# How a nanobody's loops meet a GntR-family regulator

## The starting pose

The target is a GntR family transcriptional regulator from Micrococcales, one of a large group of bacterial DNA-binding proteins. The binder is a nanobody, and both chains are numbered sequentially. Every structure and every outcome described here is computed by a model, not measured in a laboratory.

Target sequence: MSTQISVDLEAATAPYEQIRSQIAALINLGELAPGNRLPTVRALATDLGVAAGTVARAYKELEAEGLISSRRRAGTVVSERPGSADT

Starting nanobody: QVQLVESGGGLVQAEGSLRLSCLVSGDDIRYNNMGWYRQAPGKQREFVARIYSDGNTHYADSVRGRFTISKDNSKKTLYLQMGSLQPEDTAVYYCRLYSLYSYWGQGTQVTVSS

The two are predicted to dock like this:
């Protein structure tokens, strides 16, 4: 198992922004459908080799952009998009 | 833990048919796009078909009209109905669940004899 995103710790772009932008791209390209579950913050942080706070910040920003949301039983999921029909 | 297990591969004569299955365990597949890929010896893995969570489908040009992808969410199973098979379809076929993690099955061998 491997993630579809990666972090380059030597790049000029901050790790949280690398995470945020790659997830946003996957959502905007339709690779991740509305309702798709994301990994927990800790699981993704472990897999990417970054601090949990780095992933938490990326998730917080994605949620503020309306791209993901928290659900009680489902954890963090890709949000419904404006103008999208999903049954 | 999510696992994908393909089945239904085998040896078939040209113009024959096969149905591949991919059983997903460890999660709900209702809201996931899913797909099939294949890899022939010495070649790069190539896209075959995708089904979107809304039911829309997309096919590689080489299989359009011959293959049909479908998904049964209640059985957590993805299918590929392959018809009019040709020797060029010989490959290991892989199931993919589109997620932040790259979930792939182990592959199932399809061999089409002339």
């Amino acid at each position: 198992m491997s993630t579809q995103i990666s972090v380059d710790l030597e790049a000029a772009t901050a790790p949280y922004e690398q995470i945020r932008s790659q997830i946003a791209a996957l959502i905007n390209l339709g690779e991740l459908a509305p309702g798709n579950r994301l990994p927990t913050v800790r699981a993704l942080a472990t897999d990417l080799g970054v601090a949990a706070g780095t992933v938490a910040r990326a998730y917080k920003e994605l949620e503020a952009e309306g791209l993901i949301s928290s659900r009680r039983r489902a954890g963090t999921v890709v949000s419904e998009r404006p103008g999208s029909a999903d049954t | 833990q999510v696992q994908l297990v393909e089945s239904g591969g085998g040896l078939v004569q040209a113009e024959g048919s096969l149905r591949l299955s991919c059983l997903v365990s460890g999660d709900d597949i209702r809201y996931n796009n899913m797909g099939w890929y294949r890899q022939a010896p010495g070649k790069q893995r190539e896209f075959v078909a995708r089904i979107y969570s809304d039911g829309n489908t997309h096919y590689a040009d080489s299989v359009r009209g011959r293959f049909t992808i479908s998904k049964d969410n209640s059985k957590k199973t993805l299918y590929l109905q392959m018809g009019s098979l040709q020797p060029e379809d010989t490959a290991v076929y892989y199931c993919r669940l589109y997620s932040l993690y790259s979930y792939w099955g182990q592959g199932t061998q399809v061999t089409v004899s002339s």

In the starting pose, CDR3 does most of the work. Its Leu100 sits among the target's Ile5, Ile23, Leu38, Pro39 and Leu44, and its backbone pairs with that of target Gln4. Next to it, Tyr101 covers Met1, Thr3 and Pro39 and hydrogen-bonds to Asp47, while the Ser102 backbone pairs with Ser2. CDR1 approaches the target's 30–37 loop: Asp27 forms a salt bridge with Arg37, Tyr31 rests on Gly35, and Asn33 hydrogen-bonds to the Gly30 backbone.

## CDR3 and CDR1 along the target's N-terminal segment

The first candidate carries two mutations, proline in place of Ser53 in CDR2 and leucine in place of Tyr101 in CDR3. The pair is evaluated for its effect on binding to the target, and the predicted call is strongly unfavorable. Ser53 only grazes Ala33, whereas Tyr101 has a broad contact and a hydrogen bond to Asp47. Leucine cannot make that bond, which may contribute, but the model finds no dependable pose and the two changes are not separated. The baseline stays.

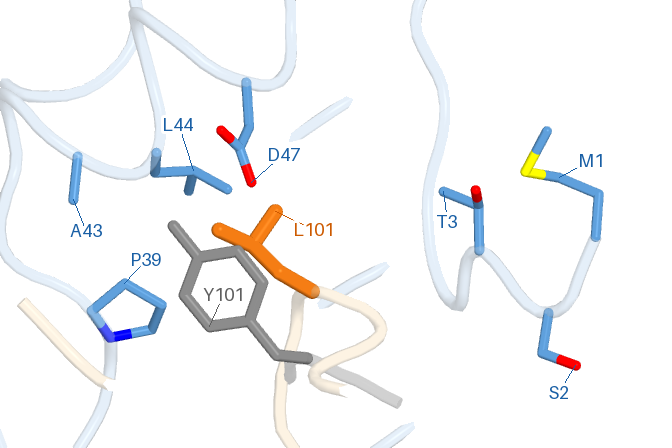
Leucine in place of Tyr101, with the old side chain gray, the new one orange and target residues including Met1, Pro39 and Asp47 blue. Only one of the repeated predictions is pictured each time, with dashes for its possible hydrogen bonds; only those that persist from model to model count as bonds in the text.

The next candidate puts asparagine in place of Asp27 and phenylalanine in place of Tyr31, both in CDR1. Upon these mutations, the complex is predicted to form about as readily. Asn27 loses the salt bridge with Arg37 and finds no steady partner, while Phe31 stays on Gly35. Perhaps that salt bridge adds little, though two opposing effects could also cancel. The baseline is unchanged.

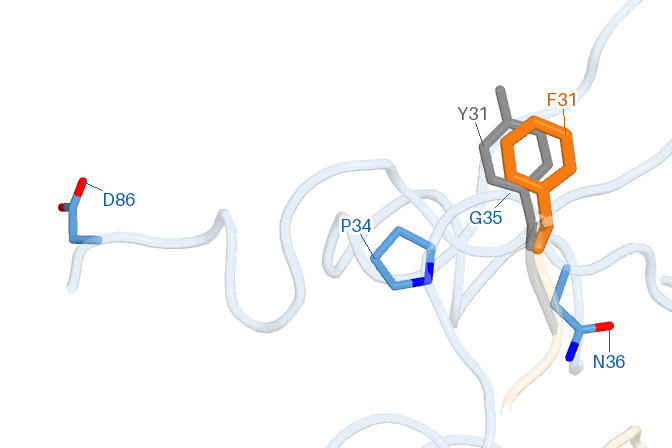
Phenylalanine in place of Tyr31, shown with target residues Pro34, Gly35 and Asn36.

Next comes leucine in place of Ser99 in CDR3. Predicted binding to the target after this mutation is greatly reduced. The Ser99 backbone hydrogen-bonds to Gln4 in the baseline; with leucine, no reliable pose emerges. A likely reason is size, since leucine is much bulkier than serine. The mutation is dropped.

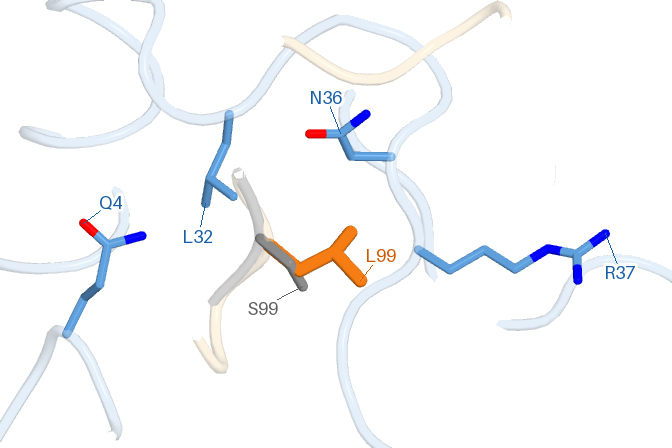
Leucine in place of Ser99, shown with target residues Gln4, Leu32, Asn36 and Arg37.

Another candidate has arginine in place of Tyr98, also in CDR3. Against the baseline, it is predicted to be far weaker. Tyr98 lies on Glu31 and its backbone hydrogen-bonds to Asn36. Arginine might be expected to attract Glu31, yet the model cannot place the complex with confidence, and the contacts do not say why. The baseline holds.

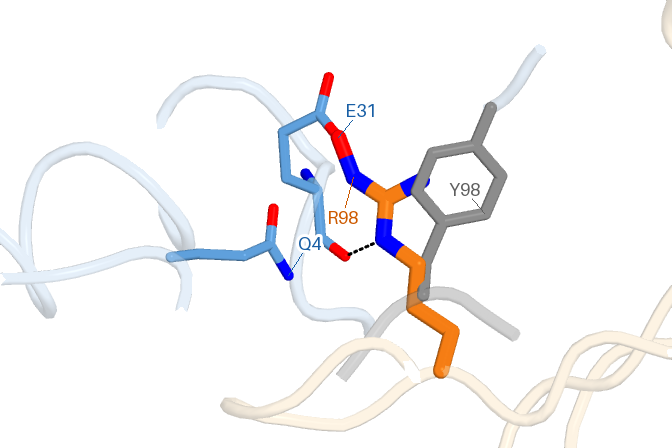
Arginine in place of Tyr98, shown with target residues Gln4 and Glu31.

At the same position, the following candidate has threonine in place of Tyr98. This mutation appears, in the model, to have no real effect on binding to the target. Thr98 merely skims Gln4 and Asn36. Elsewhere, Tyr31 moves from Gly35 to Arg37, Asn33 exchanges the Gly30 backbone for Asn36, and Arg96 loses its hydrogen bond to Gln4. These gains and losses may roughly balance. The baseline keeps Tyr98.

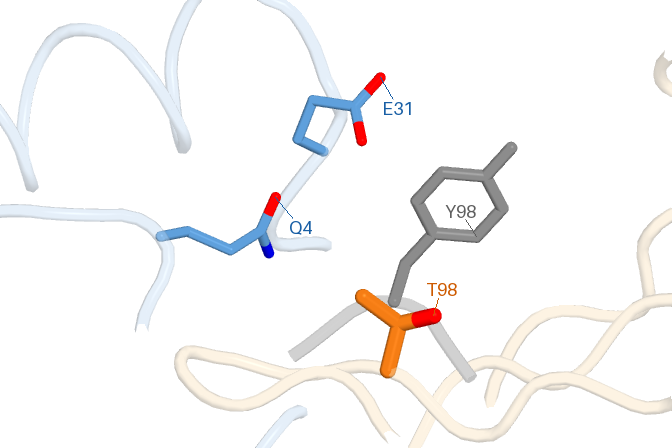
Threonine in place of Tyr98, shown with target residues Gln4 and Glu31.

The next mutation is aspartate in place of Leu100, at the center of CDR3. It is evaluated for its effect on binding to the target, and the predicted call is strongly unfavorable. Leu100 is surrounded by nonpolar target side chains, and a negative charge is probably costly there. No trustworthy pose results, and the baseline remains.

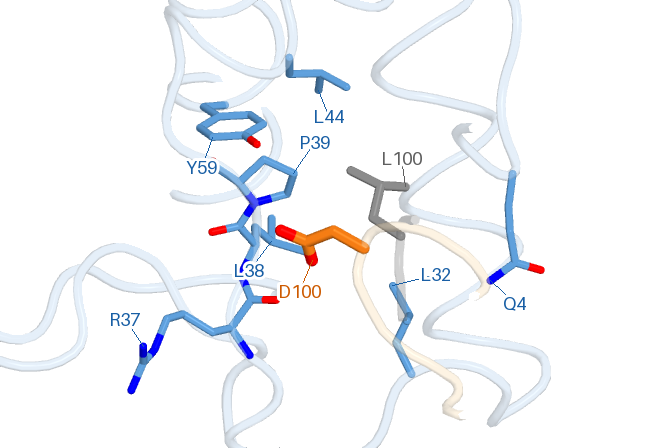
Aspartate in place of Leu100, laid onto the earlier design's pose, with target residues including Leu38, Pro39 and Leu44.

## CDR2 and the end of CDR3

This candidate combines proline in place of Ser53 with isoleucine in place of Ser102. Upon these mutations, the complex is predicted to form more readily. Pro53 now rests on Ala33, where serine had only brushed it. Ile102 keeps the backbone pairing with Ser2 and covers Thr3 as well as Gln4. Arg50, close to CDR2, also gains a salt bridge with Glu31. Added nonpolar surface is a plausible reason, but the pair cannot be split. Both mutations enter the baseline.

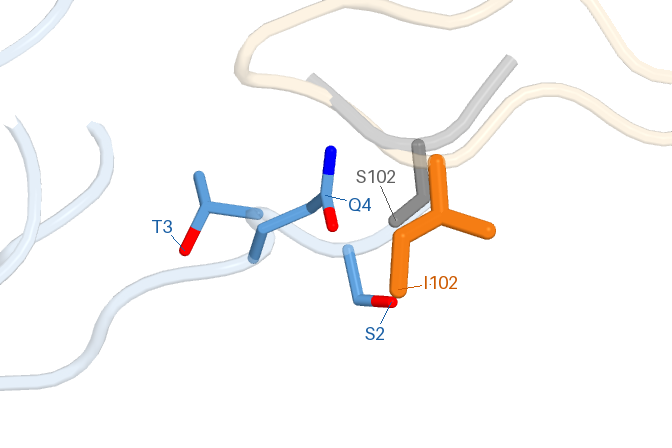
Isoleucine in place of Ser102, shown with target residues Ser2, Thr3 and Gln4.

On this new baseline, a candidate takes phenylalanine in place of Asn33 and threonine in place of Ile102. Predicted binding to the target after the two mutations is greatly reduced. The Asn33 side chain had been hydrogen-bonding to the backbones of Gly30 and Glu31, which phenylalanine cannot do. That may matter, but Ile102 changes too, and the pose is too uncertain to read. Neither mutation is kept.

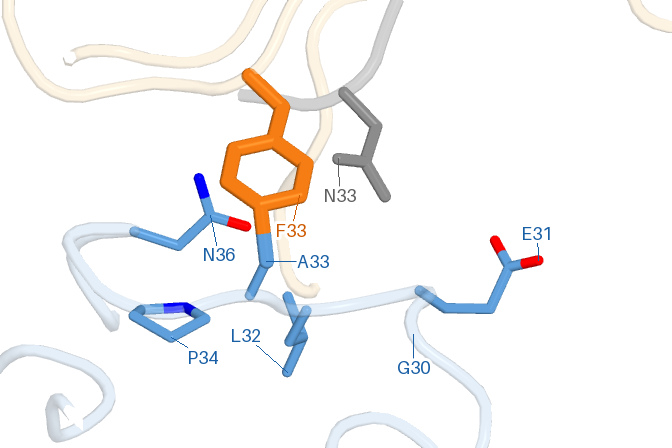
Phenylalanine in place of Asn33, shown with target residues including Gly30, Glu31 and Asn36.

## Ser99 and Tyr31 against the 30–37 loop

Here threonine takes the place of Ser99. Against the baseline, the candidate is predicted to be weaker. The backbone hydrogen bond to Gln4 survives and Asn32 gains one to Asn36, but Leu100 leaves Ile5 for Leu32 and Leu38. Even threonine's modest extra bulk may disturb the neighboring leucine. Ser99 stays in the baseline.

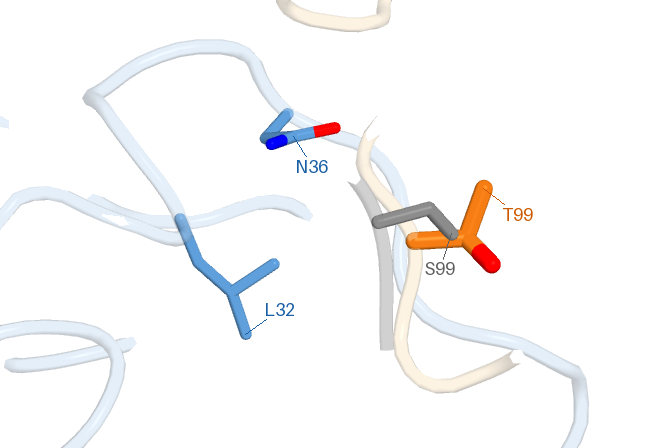
Threonine in place of Ser99, shown with target residues Leu32 and Asn36.

Leucine in place of Ser99 returns, now beside Pro53 and Ile102. In the model, it appears to impair binding to the target severely. As on the starting design, the pose cannot be trusted, so the same inference about bulk applies. The baseline does not change.

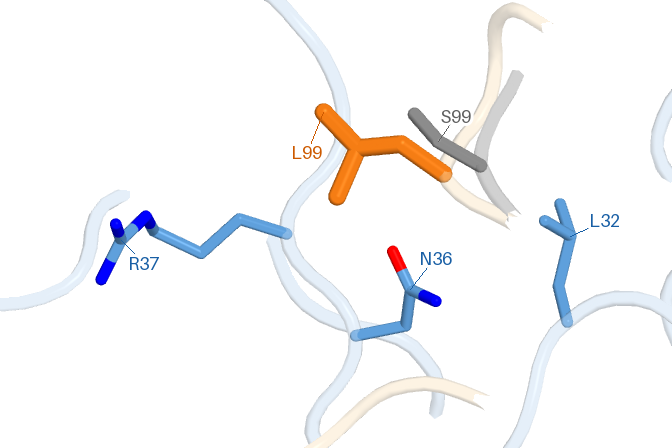
Leucine in place of Ser99, laid onto the earlier design's pose, with target residues Leu32, Asn36 and Arg37.

The next candidate carries threonine in place of Tyr31 in CDR1. It is evaluated for its effect on binding to the target, and the predicted call is unfavorable. Thr31 still touches Gly35, as tyrosine does, but it has no aromatic ring, so the loss of that broad surface is the likeliest reason. Tyr31 remains.

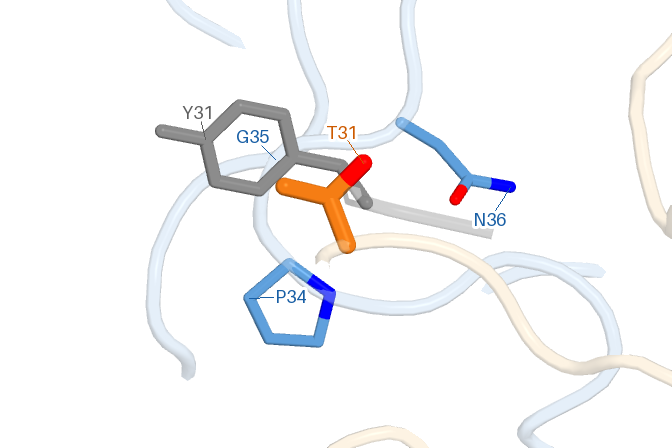
Threonine in place of Tyr31, shown with target residues Pro34, Gly35 and Asn36.

Asparagine in place of Ser99 follows. Upon this mutation, the complex is predicted to form less readily. The backbone hydrogen bond to Gln4 disappears, and Asn99 just skims Leu32, Arg37 and Pro39. Tyr31 shifts from Gly35 to Arg37 and Ala74, while the Asn33 bond to Gly30 and the Arg50 salt bridge with Glu31 are lost. Asparagine's larger side chain may again be the problem. The baseline stands.

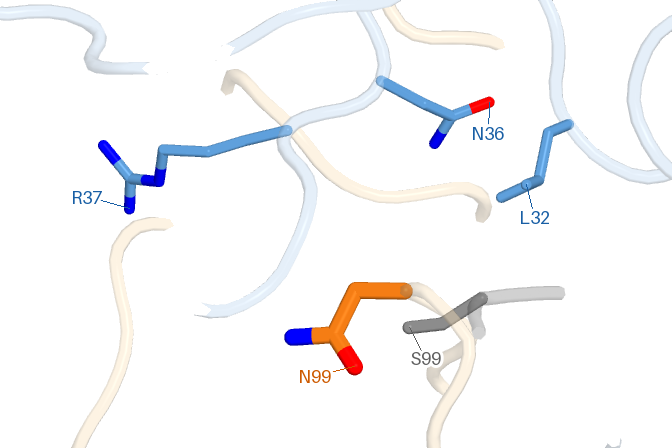
Asparagine in place of Ser99, shown with target residues Leu32, Asn36 and Arg37.

## CDR3 near Glu31, and its neighbors

This candidate has histidine in place of Arg96 at the start of CDR3. Predicted binding to the target after the mutation is greatly improved. That is surprising from the contacts: Arg96 had a hydrogen bond to Gln4 and a salt bridge with Glu31, and His96 has no steady contact. The Arg50 salt bridge with Glu31 goes too. Tyr31 moves onto Arg37 and Ala74, but it made the same move with Asn99, which fared worse. The contacts therefore do not explain the gain. His96 joins the baseline.

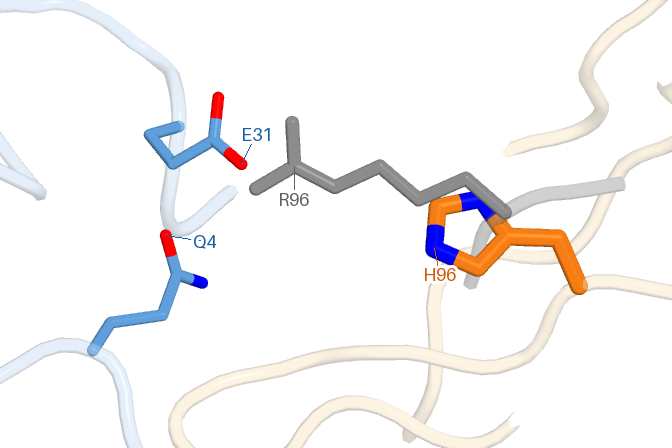
Histidine in place of Arg96, shown with target residues Gln4 and Glu31.

Next, serine takes the place of both Tyr31 and Ile102. Against the baseline, the candidate is predicted to be far weaker. Tyr31 had been covering Arg37 and Ala74, and Ile102 had been covering Gln4. Serine offers little surface at either site, a reasonable explanation for the pair, though no dependable pose shows which loss matters more. Both mutations are discarded.

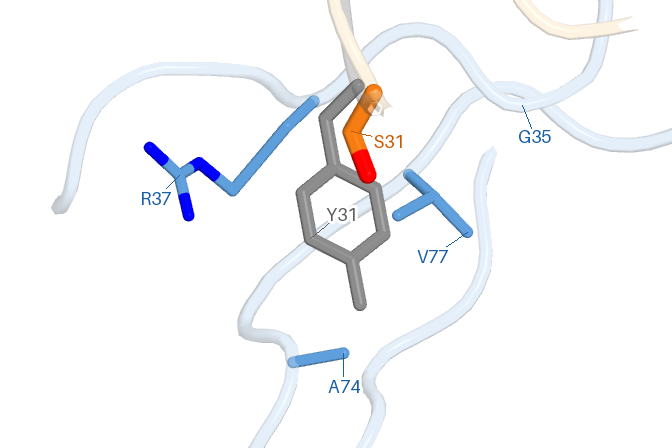
Serine in place of Tyr31, shown with target residues Gly35, Arg37, Ala74 and Val77.

Another double candidate has leucine in place of Pro53 and glutamine in place of Ile102. Together they appear, in the model, to impair binding to the target severely. Pro53 now rests on Gly35, and Ile102 on Gln4. Glutamine is more polar than isoleucine, which may hurt, but the unsettled pose leaves the two effects entangled. The baseline retains Pro53 and Ile102.

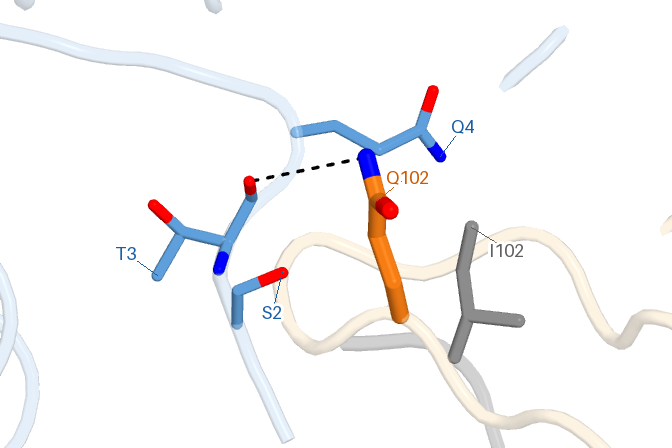
Glutamine in place of Ile102, shown with target residues Ser2, Thr3 and Gln4.

Serine in place of Tyr98 is the next mutation. It is evaluated for its effect on binding to the target, and the predicted call is favorable. In this baseline Tyr98 only skims Gln4, Glu31 and Asn36, and Ser98 lightly touches Asn36 alone. Little contact is given up, so a small polar residue may simply suit this spot better than a large ring. Ser98 is carried forward.

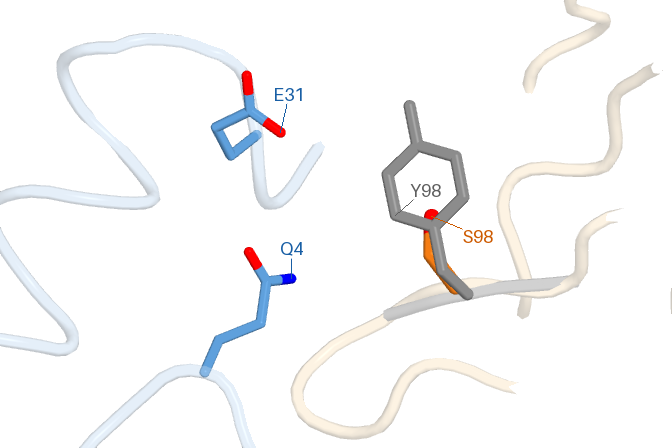
Serine in place of Tyr98, shown with target residues Gln4 and Glu31.

That candidate is the best of the run, predicted to be far stronger than the starting design. It differs by Pro53, His96, Ser98 and Ile102.

Best design: QVQLVESGGGLVQAEGSLRLSCLVSGDDIRYNNMGWYRQAPGKQREFVARIYPDGNTHYADSVRGRFTISKDNSKKTLYLQMGSLQPEDTAVYYCHLSSLYIYWGQGTQVTVSS

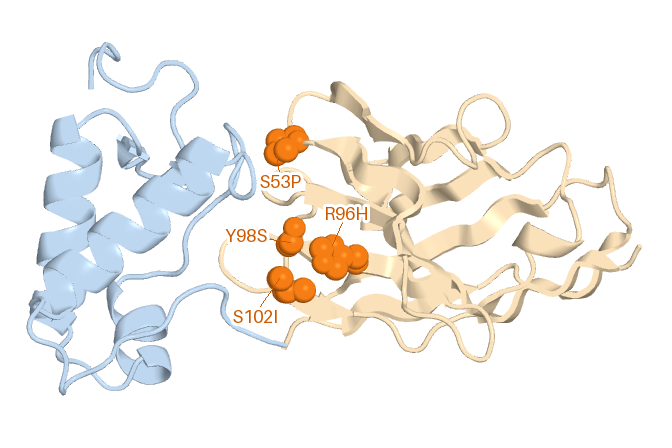
The whole final complex, with the target pale blue, the binder pale orange and the side chains that differ from the start as orange spheres.

## What this target wants from a binder

The predictions favor a CDR3 that lies along the target's N-terminal segment with a nonpolar residue at its center. Leu100 fills the pocket formed by Ile5, Ile23, Pro39 and Leu44, and a charge there should be avoided. Beside it, position 99 wants serine: threonine, asparagine and leucine all fare worse, leucine most of all.

Position 31 favors an aromatic side chain. Threonine alone is worse, while phenylalanine is tolerated alongside the Asp27 change. Position 98 accepts small polar residues, with serine helping and threonine neutral on an earlier baseline, but arginine is best avoided. At 96, histidine is strongly preferred over arginine, for reasons the contacts leave open.

Other lessons are less certain because mutations came together. Pro53 and Ile102 help as a pair, and every later candidate that replaces Ile102 fares much worse, always with a second change. Keeping Tyr101, with its hydrogen bond to Asp47, and Asn33, with its hydrogen bonds to the 30–37 loop, also seems prudent, though neither was tested alone.